Interviewer: A methionine sits among acidic and hydrophobic side chains on the helices of our target, ribulose-phosphate 3-epimerase from the Parcubacteria group. Facing it is a 94-residue minibinder.

Target: MIEIIPAILTKDSSEFADMVKEIMPFSKKIHLDIADGVFVPNKTIGGIEELKAVEGGLEITVHLMIKNPEEQISDWLKTSAVGYVFHIEATEKAGELIKIIKENKKRVGIALNPQTPIETVMPYIDQIDFVHFMTVEPGFYGSKFVEPVLDKISELRRLYSGMIISVDGGVTPETAPKLVKAGVNILISGSYIFKSSDIGEAMKNLEKAVGM

Starting binder: SFKSVEELKAFLRKFSRQFSPNDPAGYFQLKLLFDLERGLVDGDFEFIRKKLSEDFFEKEFSEVVKASGDSEKAERYREKFRELRSAVREFLDQ

Predicted starting complex, target first:
Amino acid sequence: MIEIIPAILTKDSSEFADMVKEIMPFSKKIHLDIADGVFVPNKTIGGIEELKAVEGGLEITVHLMIKNPEEQISDWLKTSAVGYVFHIEATEKAGELIKIIKENKKRVGIALNPQTPIETVMPYIDQIDFVHFMTVEPGFYGSKFVEPVLDKISELRRLYSGMIISVDGGVTPETAPKLVKAGVNILISGSYIFKSSDIGEAMKNLEKAVGM
Amino acid sequence: SFKSVEELKAFLRKFSRQFSPNDPAGYFQLKLLFDLERGLVDGDFEFIRKKLSEDFFEKEFSEVVKASGDSEKAERYREKFRELRSAVREFLDQ
Repeated sequence: MIEIIPAILTKDSSEFADMVKEIMPFSKKIHLDIADGVFVPNKTIGGIEELKAVEGGLEITVHLMIKNPEEQISDWLKTSAVGYVFHIEATEKAGELIKIIKENKKRVGIALNPQTPIETVMPYIDQIDFVHFMTVEPGFYGSKFVEPVLDKISELRRLYSGMIISVDGGVTPETAPKLVKAGVNILISGSYIFKSSDIGEAMKNLEKAVGM
Repeated sequence: SFKSVEELKAFLRKFSRQFSPNDPAGYFQLKLLFDLERGLVDGDFEFIRKKLSEDFFEKEFSEVVKASGDSEKAERYREKFRELRSAVREFLDQ
């Protein structure tokens, strides 16, 4: 089954609220990008306070582009978010992170930057709910699609046939079919959706491109 | 002592948990373990035997040791390699 999930990336809490309102008629699932300016060169809203204002009925997964996410995870786990994805490159405590997230009955994924080898997730593959491939350098909307990541996706699919695979970056009607062919289950799309003049049409174009 | 390829794959994944992907020597061990899992998926037992040879391990591992400079850590990792080799070869020799 293929899912298309809109991604929110913003520095402004009022813009966050507006983006949530814009997307609610079209999606009950949101991918929230959080960046600390340390792990990536962009700094976003903090996210925890902003999630308190989000009304029920939305399933939010938080993408933690932050250094040492284990230092914040306890506060995140108190929010209404249903899951978290953290970067393998951002922590020496991935096992501890996975354990506490699962103990709090939340979904957990591991993100890989475009150049990070897939063998880095081997210690955790039996413990996580999904692997999240960055197909662009993380932290900004509209970065260039990194085509060689398709080979990493295909190899992970081949070795771990039941693993849920999500992708983030450069997801458009042009790239989405290639990603699905490589074995992706979850397409995270940010700028293609939110910079469209018609968000509903943008969502439908992605769906049509992957045979939904 | 493993009864199936699936049990050995599960062992390799558990064995991998002791190595950090962000440490050069740890990453070397993860790459080795991942290659062994590839070999099991492909049914290529000669590839697996080659990856577990002492000569292959020392050739590749010597470059990692030069970068780290930690001889105690290096010996600990050689001990882990011997443990891994013993367990996997026991399965392959059945």

How do they meet?

Designer: All structures and binding effects here are computed from models, not measured. Two binder helices and their connecting loop cover that methionine, Met122, and its surroundings. Residues we number 88 or higher are the target's, and the rest are the binder's. Each mutant is built on and compared with the template, the best design so far.

Interviewer: Characterise the binding outcome of S16Y/N22K/E37I/R38N.

Designer: Predicted binding is severely impaired, with no reliable pose. In the template, Ser16 touches Met122, Asn22 and Glu37 hydrogen-bond to Glu92 and Tyr160, and Arg38 pairs with Glu155. Replacing so many polar partners may be the cost.

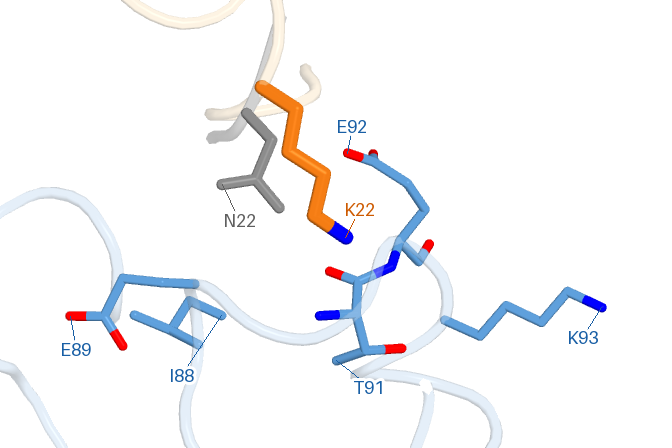
N22K overlaid on the template's pose near Thr91 and Glu92, with the old side chain gray, the new one orange and target residues blue. Only one of the repeated predictions is pictured each time, with dashes for its possible hydrogen bonds; the text counts only contacts that most of the models share.

Interviewer: Does N22H/E75K make the association less stable?

Designer: No, it is predicted to become more stable. In the loop, His22 gives up asparagine's hydrogen bond to Glu92 but bonds to the backbones of both Ile88 and Thr91, and packs against Glu89. That plausibly helps, though Lys75, off the interface, may contribute. This becomes the template.

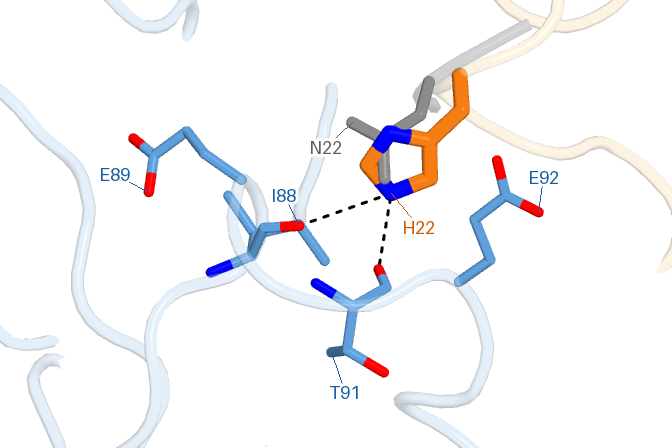
N22H beside Ile88, Glu89, Thr91 and Glu92.

Interviewer: Would F19L/L30M be a step backward?

Designer: Yes, modelled binding worsens sharply. Leu19 loses phenylalanine's faint contact with Pro123, while Met30 still rests there. Arg13 also loses its salt bridge to Asp126, so the first helix may have shifted.

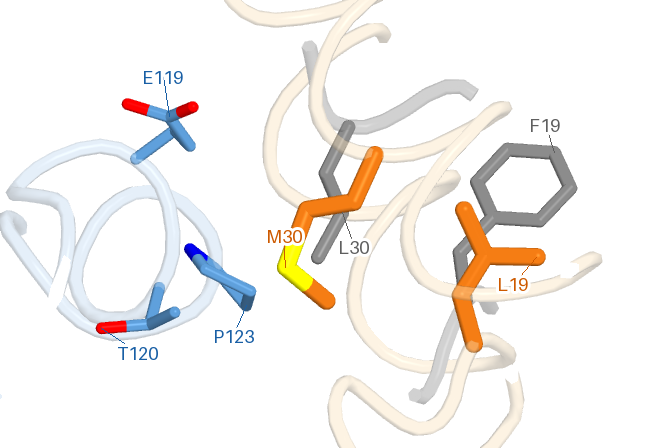
L30M and F19L near Glu119, Thr120 and Pro123.

Interviewer: What is the outcome of F34P/E37D?

Designer: Badly impaired binding is predicted, and no dependable pose emerges. Phe34 covered Ile118, Glu119, Met122, Leu159 and Tyr160. Proline probably sacrifices that coverage and distorts the second helix, while the shorter aspartate may not reach Tyr160.

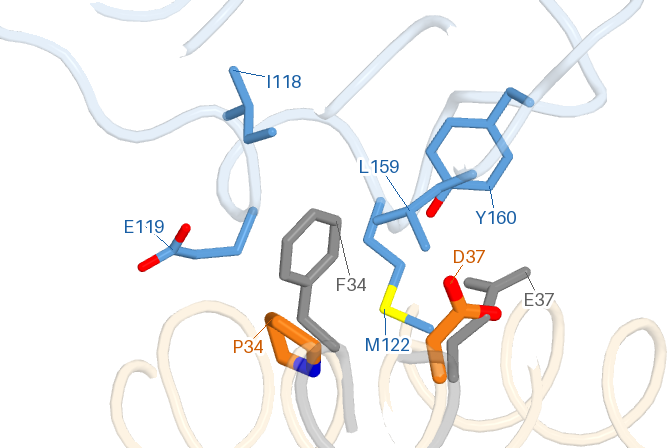
F34P and E37D overlaid on the template's pose near Ile118, Met122 and Tyr160.

Interviewer: Does R13Y/L33F destabilise the association?

Designer: Yes, greatly, in the prediction. Tyr13 still lies against Ile125 and Tyr160 but cannot form arginine's salt bridge with Asp126. Phe33 keeps leucine's contact with Met122, which Ser16 loses. The missing charge is one possible cause.

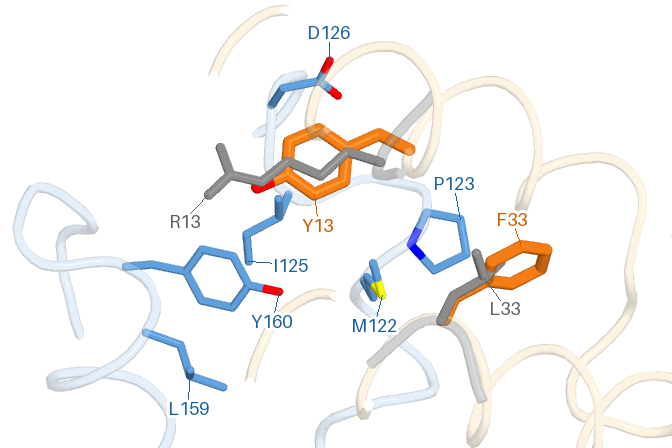
R13Y and L33F near Met122, Ile125 and Asp126.

Interviewer: Would R17Q/E37Y set the binder back?

Designer: No, it is a predicted step forward. Gln17 touches Pro123 as arginine did. Tyr37 drops the hydrogen bond to Tyr160 but packs against Met122, Tyr160 and now Leu159. A ring may suit that hydrophobic patch better than a charge, although a few neighbouring contacts fade. Both substitutions join the template.

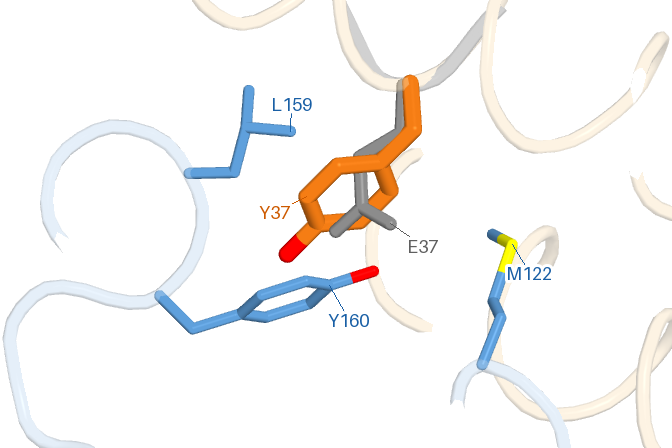
E37Y beside Met122, Leu159 and Tyr160.

Interviewer: Characterise the outcome of S16D/P21A/K31L/F34Y.

Designer: Predicted binding is heavily impaired, and the placement is uncertain. Ser16 was bonding to the Met122 backbone, Pro21 resting on Ile88 and Thr120, and Lys31 grazing Glu119. Aspartate could disturb that bond, or Tyr34 could bury a hydroxyl unfavourably, but these effects are inseparable.

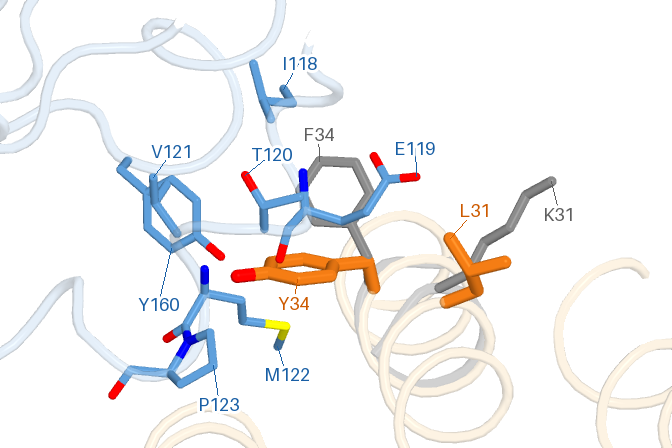
F34Y and K31L overlaid on the template's pose near Ile118, Glu119 and Met122.

Interviewer: Does Y27M/D42E make the complex less stable?

Designer: No, computed stability is about the same, so the template stays. Met27 trades tyrosine's hydrogen bond to Glu119 for packing on Pro117 and still touches Thr120. Glu42 preserves the salt bridge to Arg158. Both positions seem to allow some latitude.

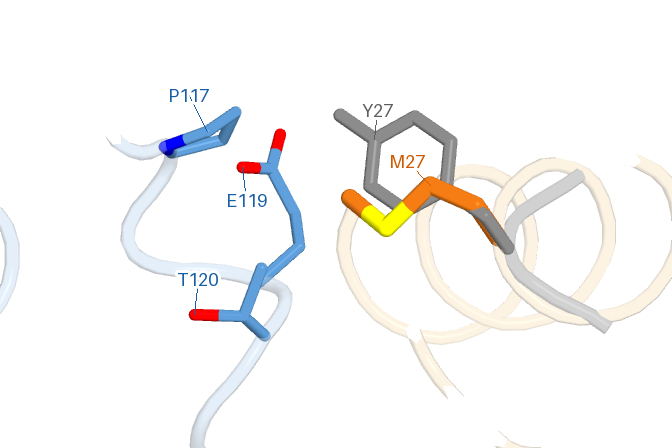
Y27M beside Pro117, Glu119 and Thr120.

Interviewer: Would L12Y/R13Y/F34H/V41Y be a step backward?

Designer: Yes, a large one in the model. Tyr12 packs more fully on Met122, and Tyr13, His34 and Tyr41 add hydrogen bonds to Gln127, Glu155 and the Arg158 backbone. However, the Asp126 salt bridge disappears, and His34 no longer reaches Met122 or Leu159. The new bonds apparently cannot compensate.

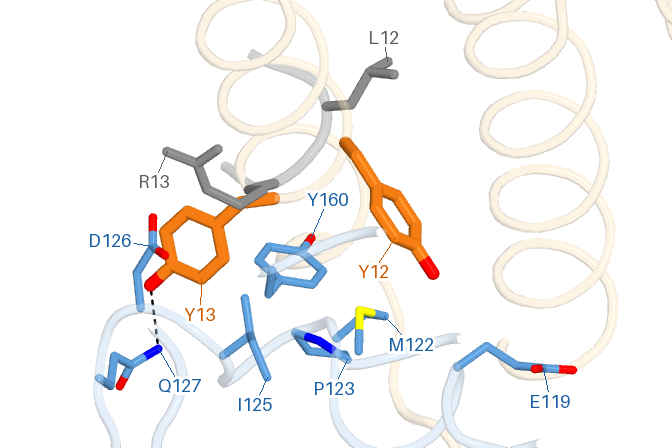
R13Y and L12Y near Met122, Asp126 and Gln127.

Interviewer: How does binding fare with A25L/Q29M/F34W/F56K?

Designer: It is predicted to improve. Trp34 keeps phenylalanine's contacts, extends to Tyr160 and hydrogen-bonds to Glu155. Its broad ring and NH group suit a hydrophobic patch with an acidic edge. The other three make no lasting target contact but could affect the fold, so credit is uncertain. All four enter the template.

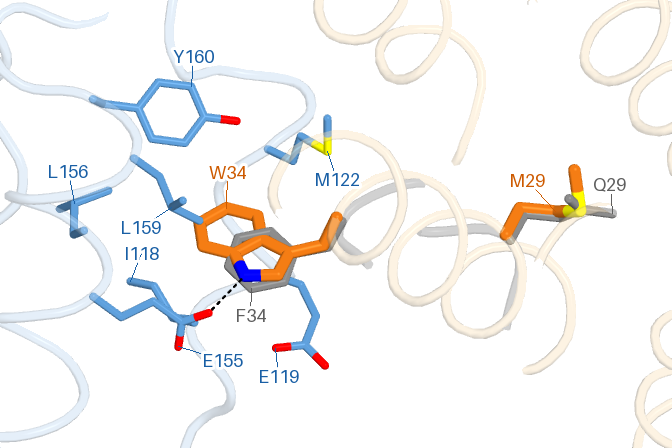
F34W and Q29M, with Ile118, Met122, Glu155 and Leu159.

Interviewer: Does S16V/Y27H/L30F/K31H loosen the association?

Designer: Yes, modelled stability falls steeply. Val16 loses serine's bond to the Met122 backbone, His27 lets go of the target, and Pro21 loses its packing. Phe30 and His31 both engage Glu119, but that seemingly does not offset the loosened loop.

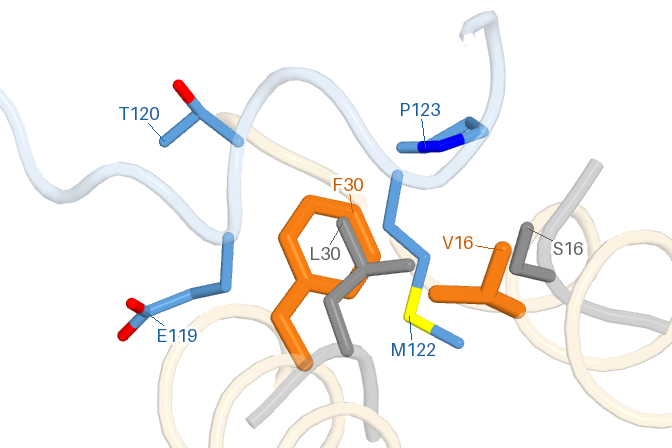
L30F and S16V near Glu119, Met122 and Pro123.

Interviewer: Would F19Y/L33R/R38I/D42Q be a setback?

Designer: Yes, predicted binding is far worse, without a trustworthy pose. Phe19 only brushed Pro123, but Arg33 puts a charge where leucine met Met122, and Ile38 and Gln42 cannot form the salt bridges to Glu155 and Arg158. Any of these could matter.

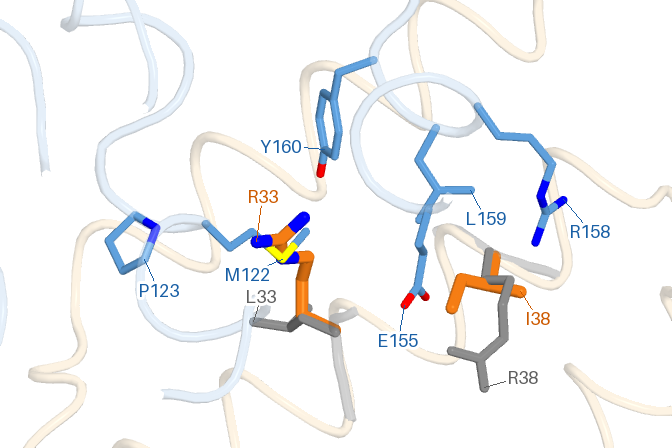
R38I and L33R overlaid on the template's pose near Met122, Glu155 and Arg158.

Interviewer: Characterise the outcome of P21L/L30E.

Designer: Binding is predicted to be greatly impaired, with no settled arrangement. Pro21 fitted against Ile88, Thr120 and Tyr124, and Leu30 against Pro123. Leucine may relax the loop, while glutamate brings a charge to a nonpolar contact near the acidic Glu119.

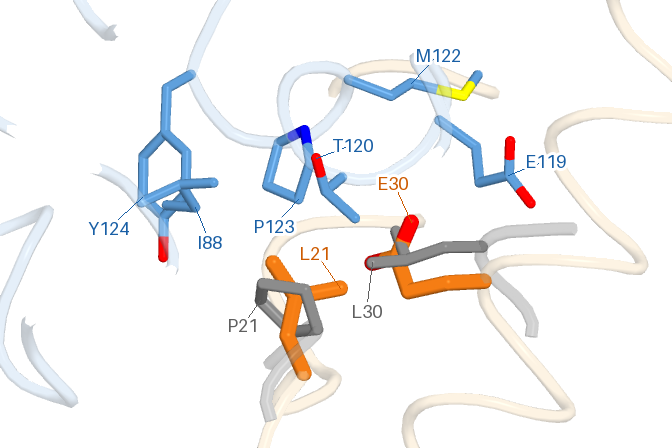
P21L and L30E near Ile88, Thr120, Pro123 and Tyr124.

Interviewer: Does F19W/L30F/L33F/D42N make the association less stable?

Designer: Yes, much less in the model, which finds no convincing pose. Three larger rings may crowd the approach to Met122 and Pro123, and neutral Asn42 forfeits the salt bridge to Arg158.

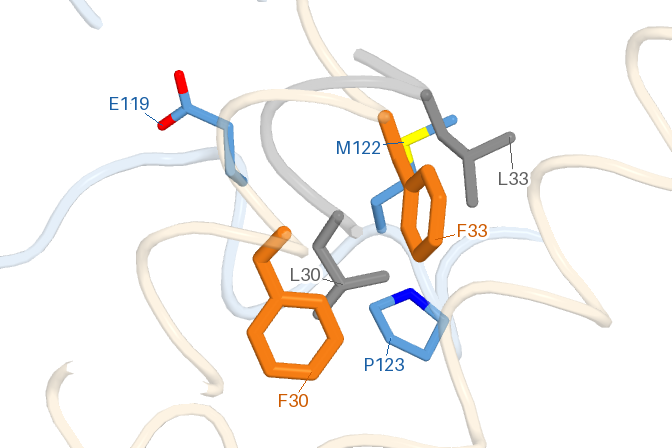
L30F and L33F near Glu119, Met122 and Pro123.

Interviewer: Would R13W/S16D/L33F/R38Q be a step backward?

Designer: Yes, predicted binding drops drastically, and the pose is unresolved. The arginines that paired with Asp126 and Glu155 are gone, and Ser16 and Leu33, both against Met122, are replaced. Losing positive charge while adding negative charge probably suits this acidic surface poorly.

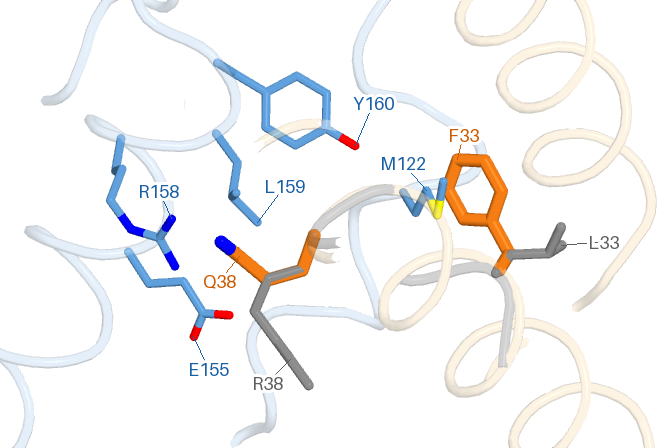
R38Q and L33F overlaid on the template's pose near Met122, Glu155 and Leu159.

Interviewer: Which design comes out best?

Designer: The one carrying R17Q/N22H/A25L/Q29M/F34W/E37Y/F56K/E75K. Its predicted binding is far better than the starting binder's, and its interface is modelled with confidence.

Final binder: SFKSVEELKAFLRKFSQQFSPHDPLGYFMLKLLWDLYRGLVDGDFEFIRKKLSEDKFEKEFSEVVKASGDSEKAKRYREKFRELRSAVREFLDQ

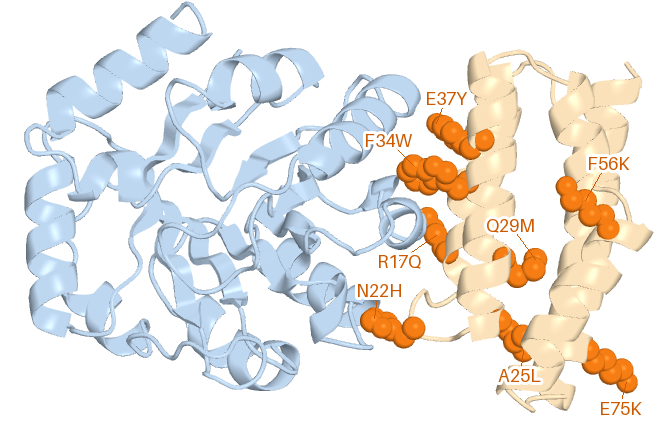
The final complex, with the target pale blue, the binder pale orange and side chains that differ from the start as orange spheres.

Interviewer: What does this target want from a binder?

Designer: The predictions favor large aromatics, Trp34 and Tyr37, over Met122, Leu159 and Tyr160, flanked by leucines at 30 and 33. Around them they favor complementary charges: Arg13 for Asp126, Arg38 for Glu155, and an acid at 42 for Arg158. Small Ser16 and the loop's His22 supply hydrogen bonds to the target's backbone, with Pro21 packing nearby. Position 27 appears to accept tyrosine or methionine.

They disfavor removing those salt bridges, putting charges or extra bulk at 30 and 33, and placing proline in the second helix. Every mutant combines substitutions, so these preferences for individual positions remain inferences.